Mutating a minibinder against a bacterial cupin

The surface covered here is a largely hydrophobic stretch of β-strands and neighbouring loops on a bacterial cupin. A 67-residue minibinder lays two helices and their connecting loop across it. Every structure and binding effect below is inferred by computation, not observed.

Target: MEVKVMHIKKPTVVKAAGNKPKIIEEFIGRINTGTDQISIAHMTSPAGWEEPPQTPDFVEYTYVIRGIVHVKISHETITVGPNEIFVSRKGQTVQYSTPEEGGAEYIAVCTPAFSQELAGREE

Starting binder: QSESSRERLQEALQRLLEVLQRALEAMERGEEAKNVIAVDVTPEELRELIRLIAQAMAENGFPVAIE

A model of the two together, with the target as the first chain:
Amino acid sequence: MEVKVMHIKKPTVVKAAGNKPKIIEEFIGRINTGTDQISIAHMTSPAGWEEPPQTPDFVEYTYVIRGIVHVKISHETITVGPNEIFVSRKGQTVQYSTPEEGGAEYIAVCTPAFSQELAGREE
Amino acid sequence: QSESSRERLQEALQRLLEVLQRALEAMERGEEAKNVIAVDVTPEELRELIRLIAQAMAENGFPVAIE
Repeated sequence: MEVKVMHIKKPTVVKAAGNKPKIIEEFIGRINTGTDQISIAHMTSPAGWEEPPQTPDFVEYTYVIRGIVHVKISHETITVGPNEIFVSRKGQTVQYSTPEEGGAEYIAVCTPAFSQELAGREE
Repeated sequence: QSESSRERLQEALQRLLEVLQRALEAMERGEEAKNVIAVDVTPEELRELIRLIAQAMAENGFPVAIE
């Protein structure tokens, strides 16, 4: 019986929006794999990071590995902690931040795949 | 080489699939989907997401273990 060696593609590091350097590693998506139905990216945000609000034309699933992600929606701030998934709907204006000490590490899954055109940034 | 990032991604994706599967099972029993923060998520949406993630992992050489 032969054991297959899995080929894991290297990610593409994507420039992040926001007030501090956030590391975005796209493993699956339009840039790294040419995939348009889904994108999967690993995110590392420092303490105090925040980005401008966006109103995306995709559904985004944010799965937190470590730390806490804050999501500002309308008049509320929702906290997403380890092993929790937040679901952002198409056309919903959201603002992400990681204000807590230690920052956060999380996975973003978008359907359809992330693109600058679909992100709907308010700037 | 980004081996530690790939290993962390693979581990995180496997945990994500596990959370989604548990949430789907809970919803199929008429229970609340724990660990998923959303209004109106349906079992069909979770089932499709699980399938898309697992397929993307397999096509790109990430080990995947789901039912």

Mutations always refer to the binder. The baseline is the best design so far, and each trial is built from it.

1. Problem: Describe how the S5L + L16M + V41I variant is predicted to bind compared with the starting design. Solution: It binds more tightly in the model. In helix 1, L5 trades a hydrogen bond to target E25 for packing against target E25, F27 and H42, while M16 adds target V109 to Y63 and I85. Loop residue I41 reaches target V87. Extra hydrophobic burial probably helps, and all three mutations enter the baseline.

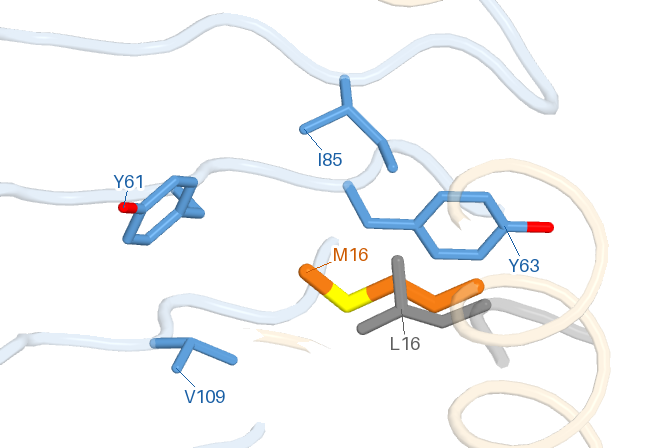
L16M beside target Y61, Y63, I85 and V109, with the old side chain gray, the new one orange and target residues blue. Throughout, dashed lines are the polar contacts of just the one model drawn; the text counts only contacts that most of the models share.

2. Problem: Identify the predicted impact of L13G + I37V + I53L on binding strength. Solution: Computed strength decreases. Glycine, which also tends to destabilize helices, removes position 13's contact with target I40. Loop residue V37 keeps its backbone hydrogen bonds but loses target E84. New packing by helix 2's L53 on target I38 and I40 apparently cannot compensate.

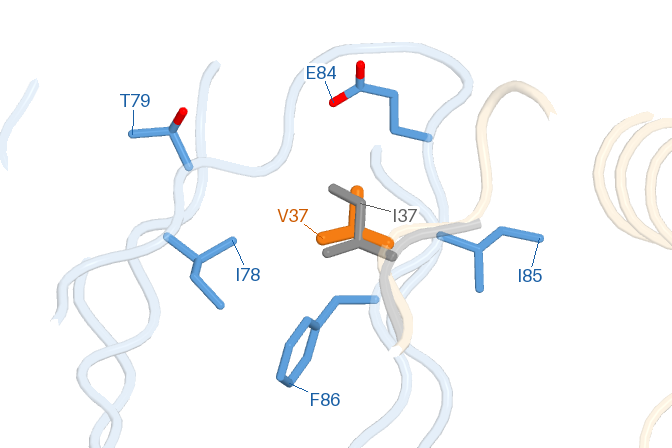
I37V beside target E84, I85 and F86.

3. Problem: In the model, does L13Y + G61E tighten or loosen the complex? Solution: It loosens the modelled complex. Y13 adds target I107 to I40, and loop residue E61 reaches target M6, but binder L5 loses its packing. The bulky ring may displace the start of helix 1.

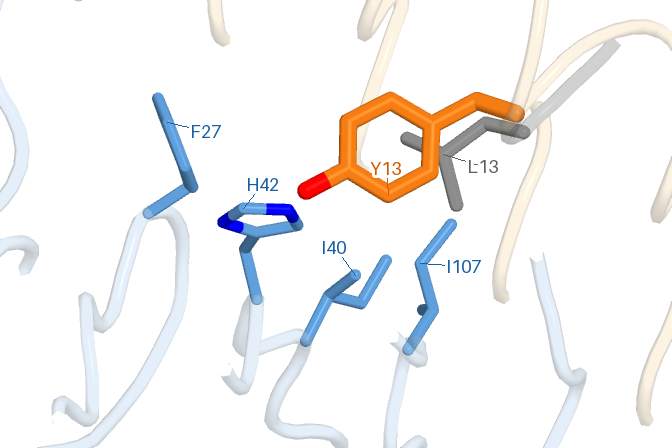
L13Y beside target I40 and I107.

4. Problem: Is R6W + M16V predicted to improve on the baseline? Solution: No, it is a step backward. In helix 1, W6 keeps target I8 but loses F27. V16 holds only target Y63, probably being too short to reach I85 and V109.

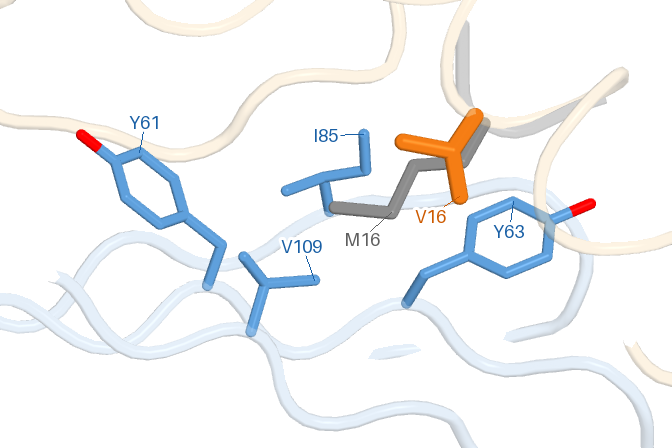
M16V beside target Y63, I85 and V109.

5. Problem: Predict the direction in which V19L + V39E shifts affinity. Solution: Neither direction; expected affinity hardly moves. Helix 1's L19 adds target N83 to I85, while binder I41 loses target V87. Loop position 39 still bonds to target R89 through its backbone, which needs no particular side chain. The baseline stays.

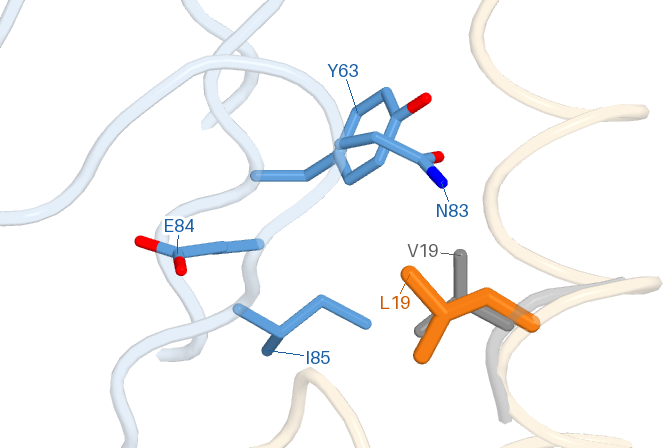
V19L beside target N83 and I85.

6. Problem: How is L5N + L9M + L20E predicted to bind relative to the baseline? Solution: More weakly. Within helix 1, M9 adds target H42 to F27 and I107, but N5 loses its hold on the target, and E20 sets a charge against hydrophobic target I85. The two polar replacements are plausible causes.

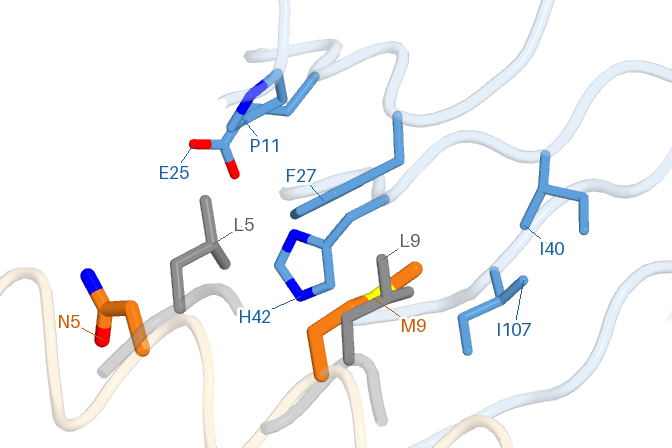
L9M and L5N beside target E25, F27, H42 and I107.

7. Problem: What does L20Q + L52I do to predicted binding strength? Solution: It decreases. Q20 still meets target I85, though an amide suits that surface less than leucine does. In helix 2, I52 sits closer against target I38, but binder A56 loses target I28. Either mutation could be responsible.

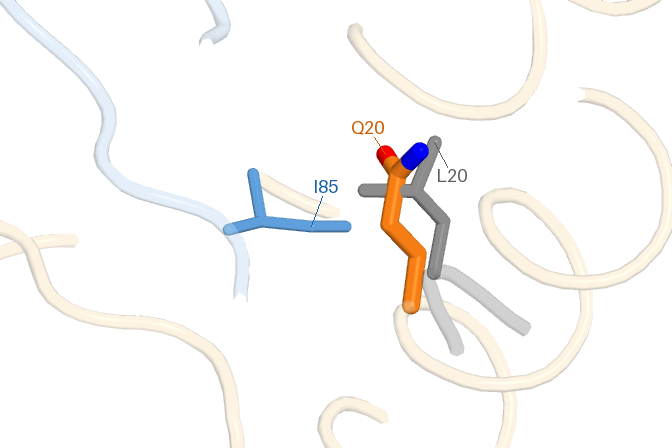
L20Q beside target I85.

8. Problem: Does L5M + F62L tighten or loosen the modelled complex? Solution: Neither; it is about unchanged. M5 retains only target F27, and loop position 62 moves from target F27 to I8. Both remain hydrophobic, which may explain the tolerance. Neither is kept.

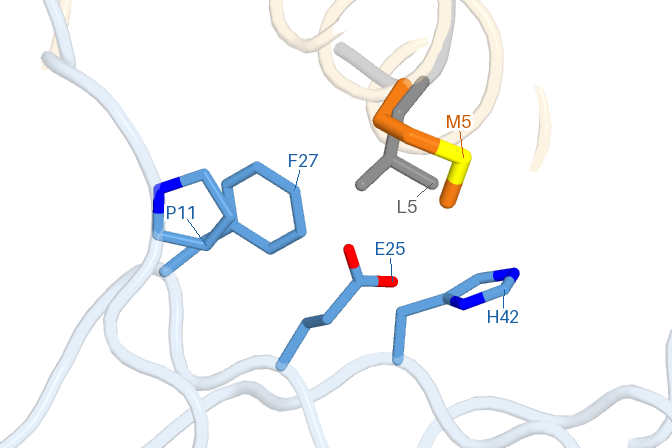
L5M beside target E25, F27 and H42.

9. Problem: Is L20K + I41A + A58D a predicted improvement? Solution: No, it is a large step backward. K20 lies against target Y61 and I85, A41 loses target V87, and helix 2's D58 only grazes target V5. Position 20 has now fared poorly with three polar side chains, suggesting a hydrophobic preference, although none is tested alone.

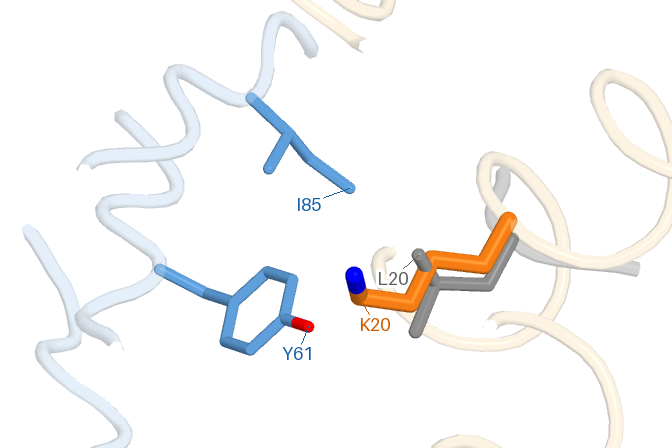
L20K beside target Y61 and I85.

10. Problem: Which way is R6F + V39Y expected to shift affinity? Solution: Neither way appreciably, so the baseline stays. F6 keeps target I8 but loses F27, and Y39 gives up the backbone bond to target R89. These contacts seem dispensable, so M16V becomes the likelier culprit in trial 4.

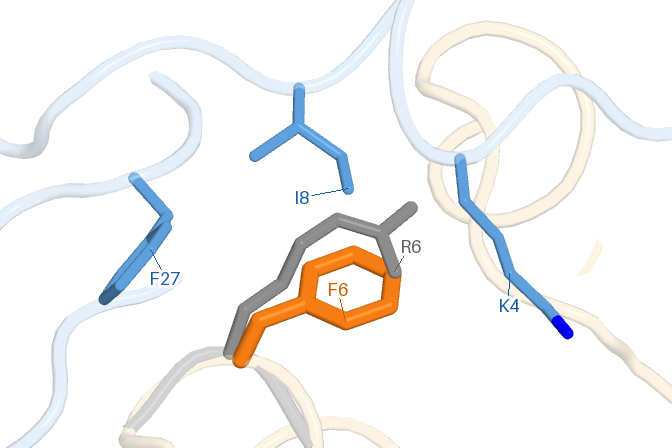
R6F beside target I8 and F27.

11. Problem: Describe the predicted binding of R6L + N60T + G61A against the baseline. Solution: It is weaker. L6 keeps target F27 but loses I8, and A61 merely brushes target M6 and I8. In helix 2, T60 moves from target I28 to I8, and binder A56 also leaves I28, a loss that may be costly.

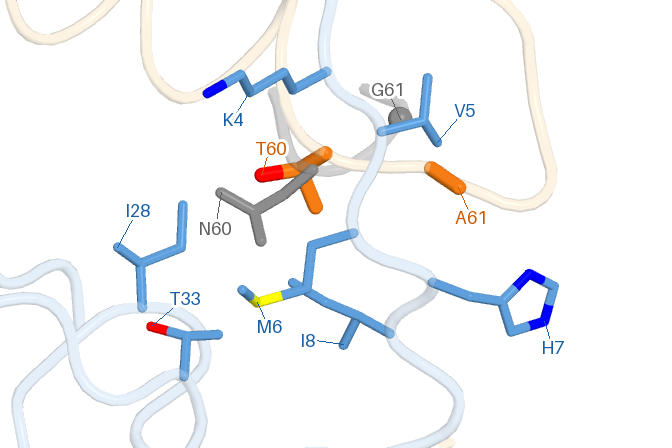
N60T and G61A beside target M6, I8 and I28.

12. Problem: Identify the computed effect of L5V + L52A + A56F on binding strength. Solution: It decreases sharply. V5 keeps only target F27, and A52 remains marginal at target I38. F56 adds target I8 and I40 to I28, yet binder N60 loses target I28. The ring may crowd a space suited to alanine.

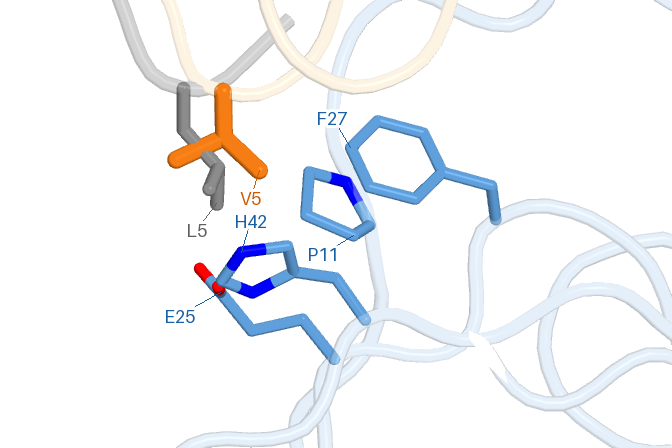
L5V beside target E25, F27 and H42.

13. Problem: In the model, does L5R + L49V tighten or loosen the complex? Solution: Neither, to any real extent. R5 loses target F27 and H42 but forms a salt bridge with E25, perhaps offsetting the lost packing. Binder R8 loses its bridge to target E105, while helix 2's V49 still meets target Y61. The baseline stands.

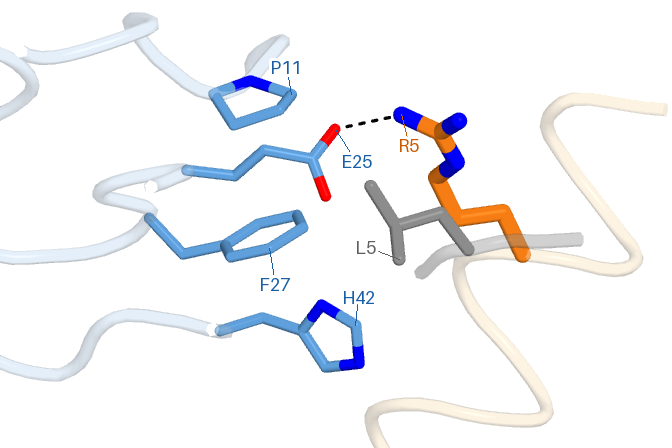
L5R beside target E25, F27 and H42.

14. Problem: Would V39Q + V64I be predicted to beat the baseline? Solution: No, it is roughly equal and is set aside. Q39 preserves the backbone bond to target R89, and loop position 64 stays off the target. Binder I41 again loses target V87 without apparent cost.

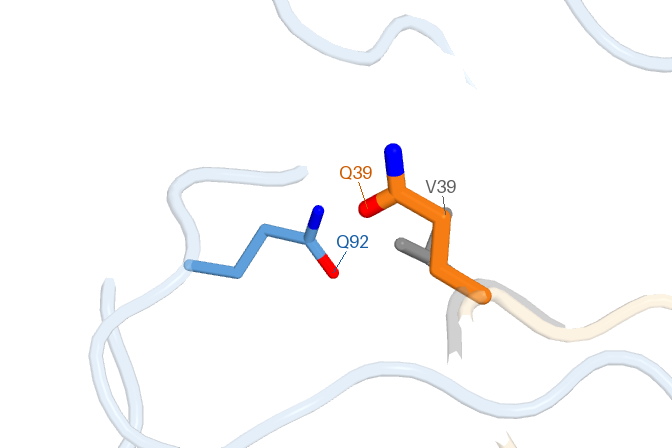
V39Q beside target Q92.

15. Problem: Predict how L9I + D40W shifts affinity. Solution: Downward; affinity likely drops. I9 gains target H42 but loses I107, and binder L5 slips off target E25 and H42. In the loop, W40 packs against target R89 in place of a backbone hydrogen bond. Branching near the helix backbone or the missing negative charge could be responsible.

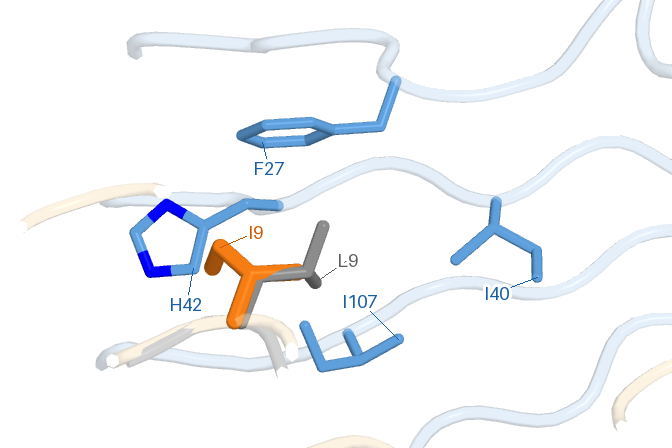
L9I beside target F27, H42 and I107.

16. Problem: How does L9M + P63I compare with the baseline in predicted binding? Solution: It binds more tightly. Flexible M9 adds target H42 while keeping F27 and I107, and binder D40 gains a salt bridge to target R89. Loop position 63 has no lasting target contact before or after, though replacing proline could act indirectly. Both mutations enter the baseline. Trial 6 may have masked a benefit of M9.

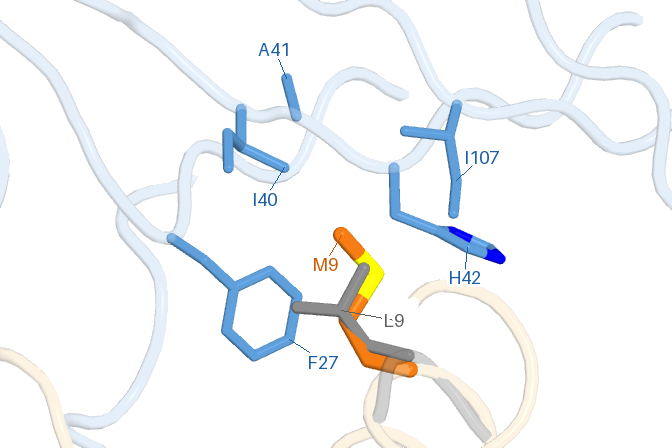
L9M beside target F27, H42 and I107.

17. Problem: What is the predicted impact of I37Y + A56F on binding strength? Solution: It decreases. Y37 keeps its backbone bonds and target F86 but loses E84. F56 spreads from target I28 onto T35, Q37 and I38, while binder D40 loses both links to target R89. The added bulk may shift the binder.

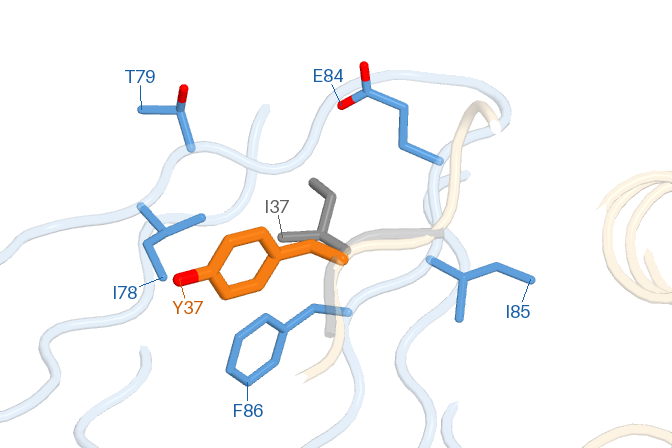
I37Y beside target E84, I85 and F86.

18. Problem: Does D40G + A56F + N60Q tighten or loosen the computed complex? Solution: It loosens it. G40 forfeits the salt bridge and backbone bond to target R89. F56 adds target F27 and I40, while Q60 leaves target I28 for I8. Crowding and lost charge pairing are both plausible causes.

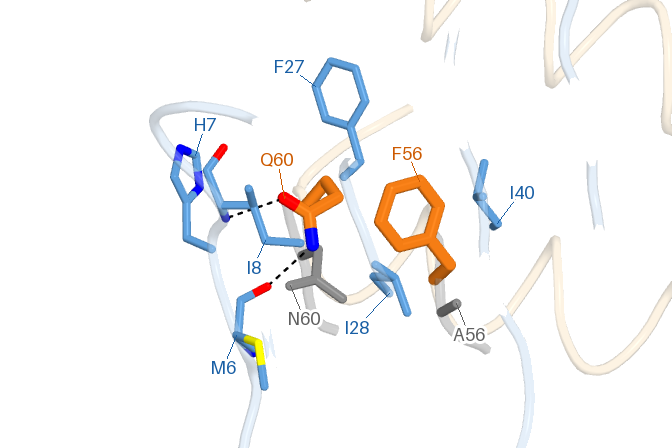
N60Q and A56F beside target I8, F27, I28 and I40, with the old binder laid onto the new pose.

19. Problem: Is I37Y + L49V predicted to improve on the baseline? Solution: No, it is roughly equal and is not kept. Y37 retains its contacts and adds a hydrogen bond to target E84, while V49 stays on target Y61. Tyrosine seems tolerated, pointing toward A56F as the liability in trial 17.

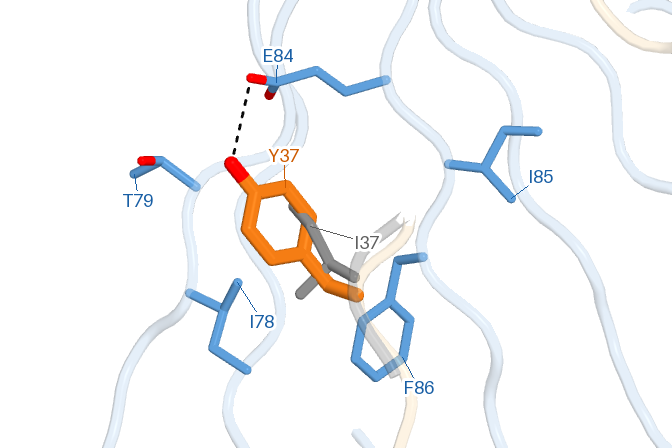
I37Y beside target E84, I85 and F86.

The best design comes from trial 16 and carries S5L + L9M + L16M + V41I + P63I. It has a confidently modelled interface and is predicted to bind far better than the start.

Final binder: QSESLRERMQEALQRMLEVLQRALEAMERGEEAKNVIAVDITPEELRELIRLIAQAMAENGFIVAIE

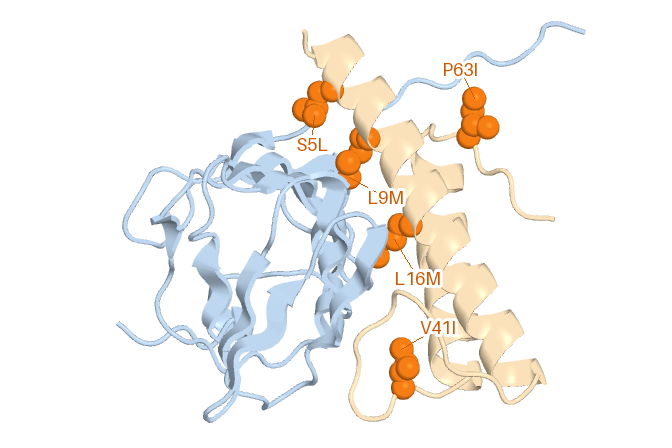
The whole final complex, with the target pale blue, the binder pale orange and side chains that differ from the start as orange spheres.

The predictions favor hydrophobic side chains with enough reach along helix 1, though mutations are only ever tested in groups. Leucine at binder position 5 and methionine at 9 cover target F27 and H42, with methionine or arginine tolerated at 5. Binder L13 meets target I40 and I107, M16 spans target Y63, I85 and V109, and L20 covers target I85.

In the loop, the favored design pairs the backbone of binder N35 and I37 with the target strand at I85 and V87. Binder I41 packs against target V87, and acidic D40 and E45 pair with target R89. In helix 2, small A56 and polar N60 sit against target I28. Binder position 39 accepts varied side chains.

The predictions argue against glycine or tyrosine at binder position 13, valine at 16, polar residues at 20, losing aspartate at 40 and phenylalanine at 56, where extra contacts never bring better modelled binding.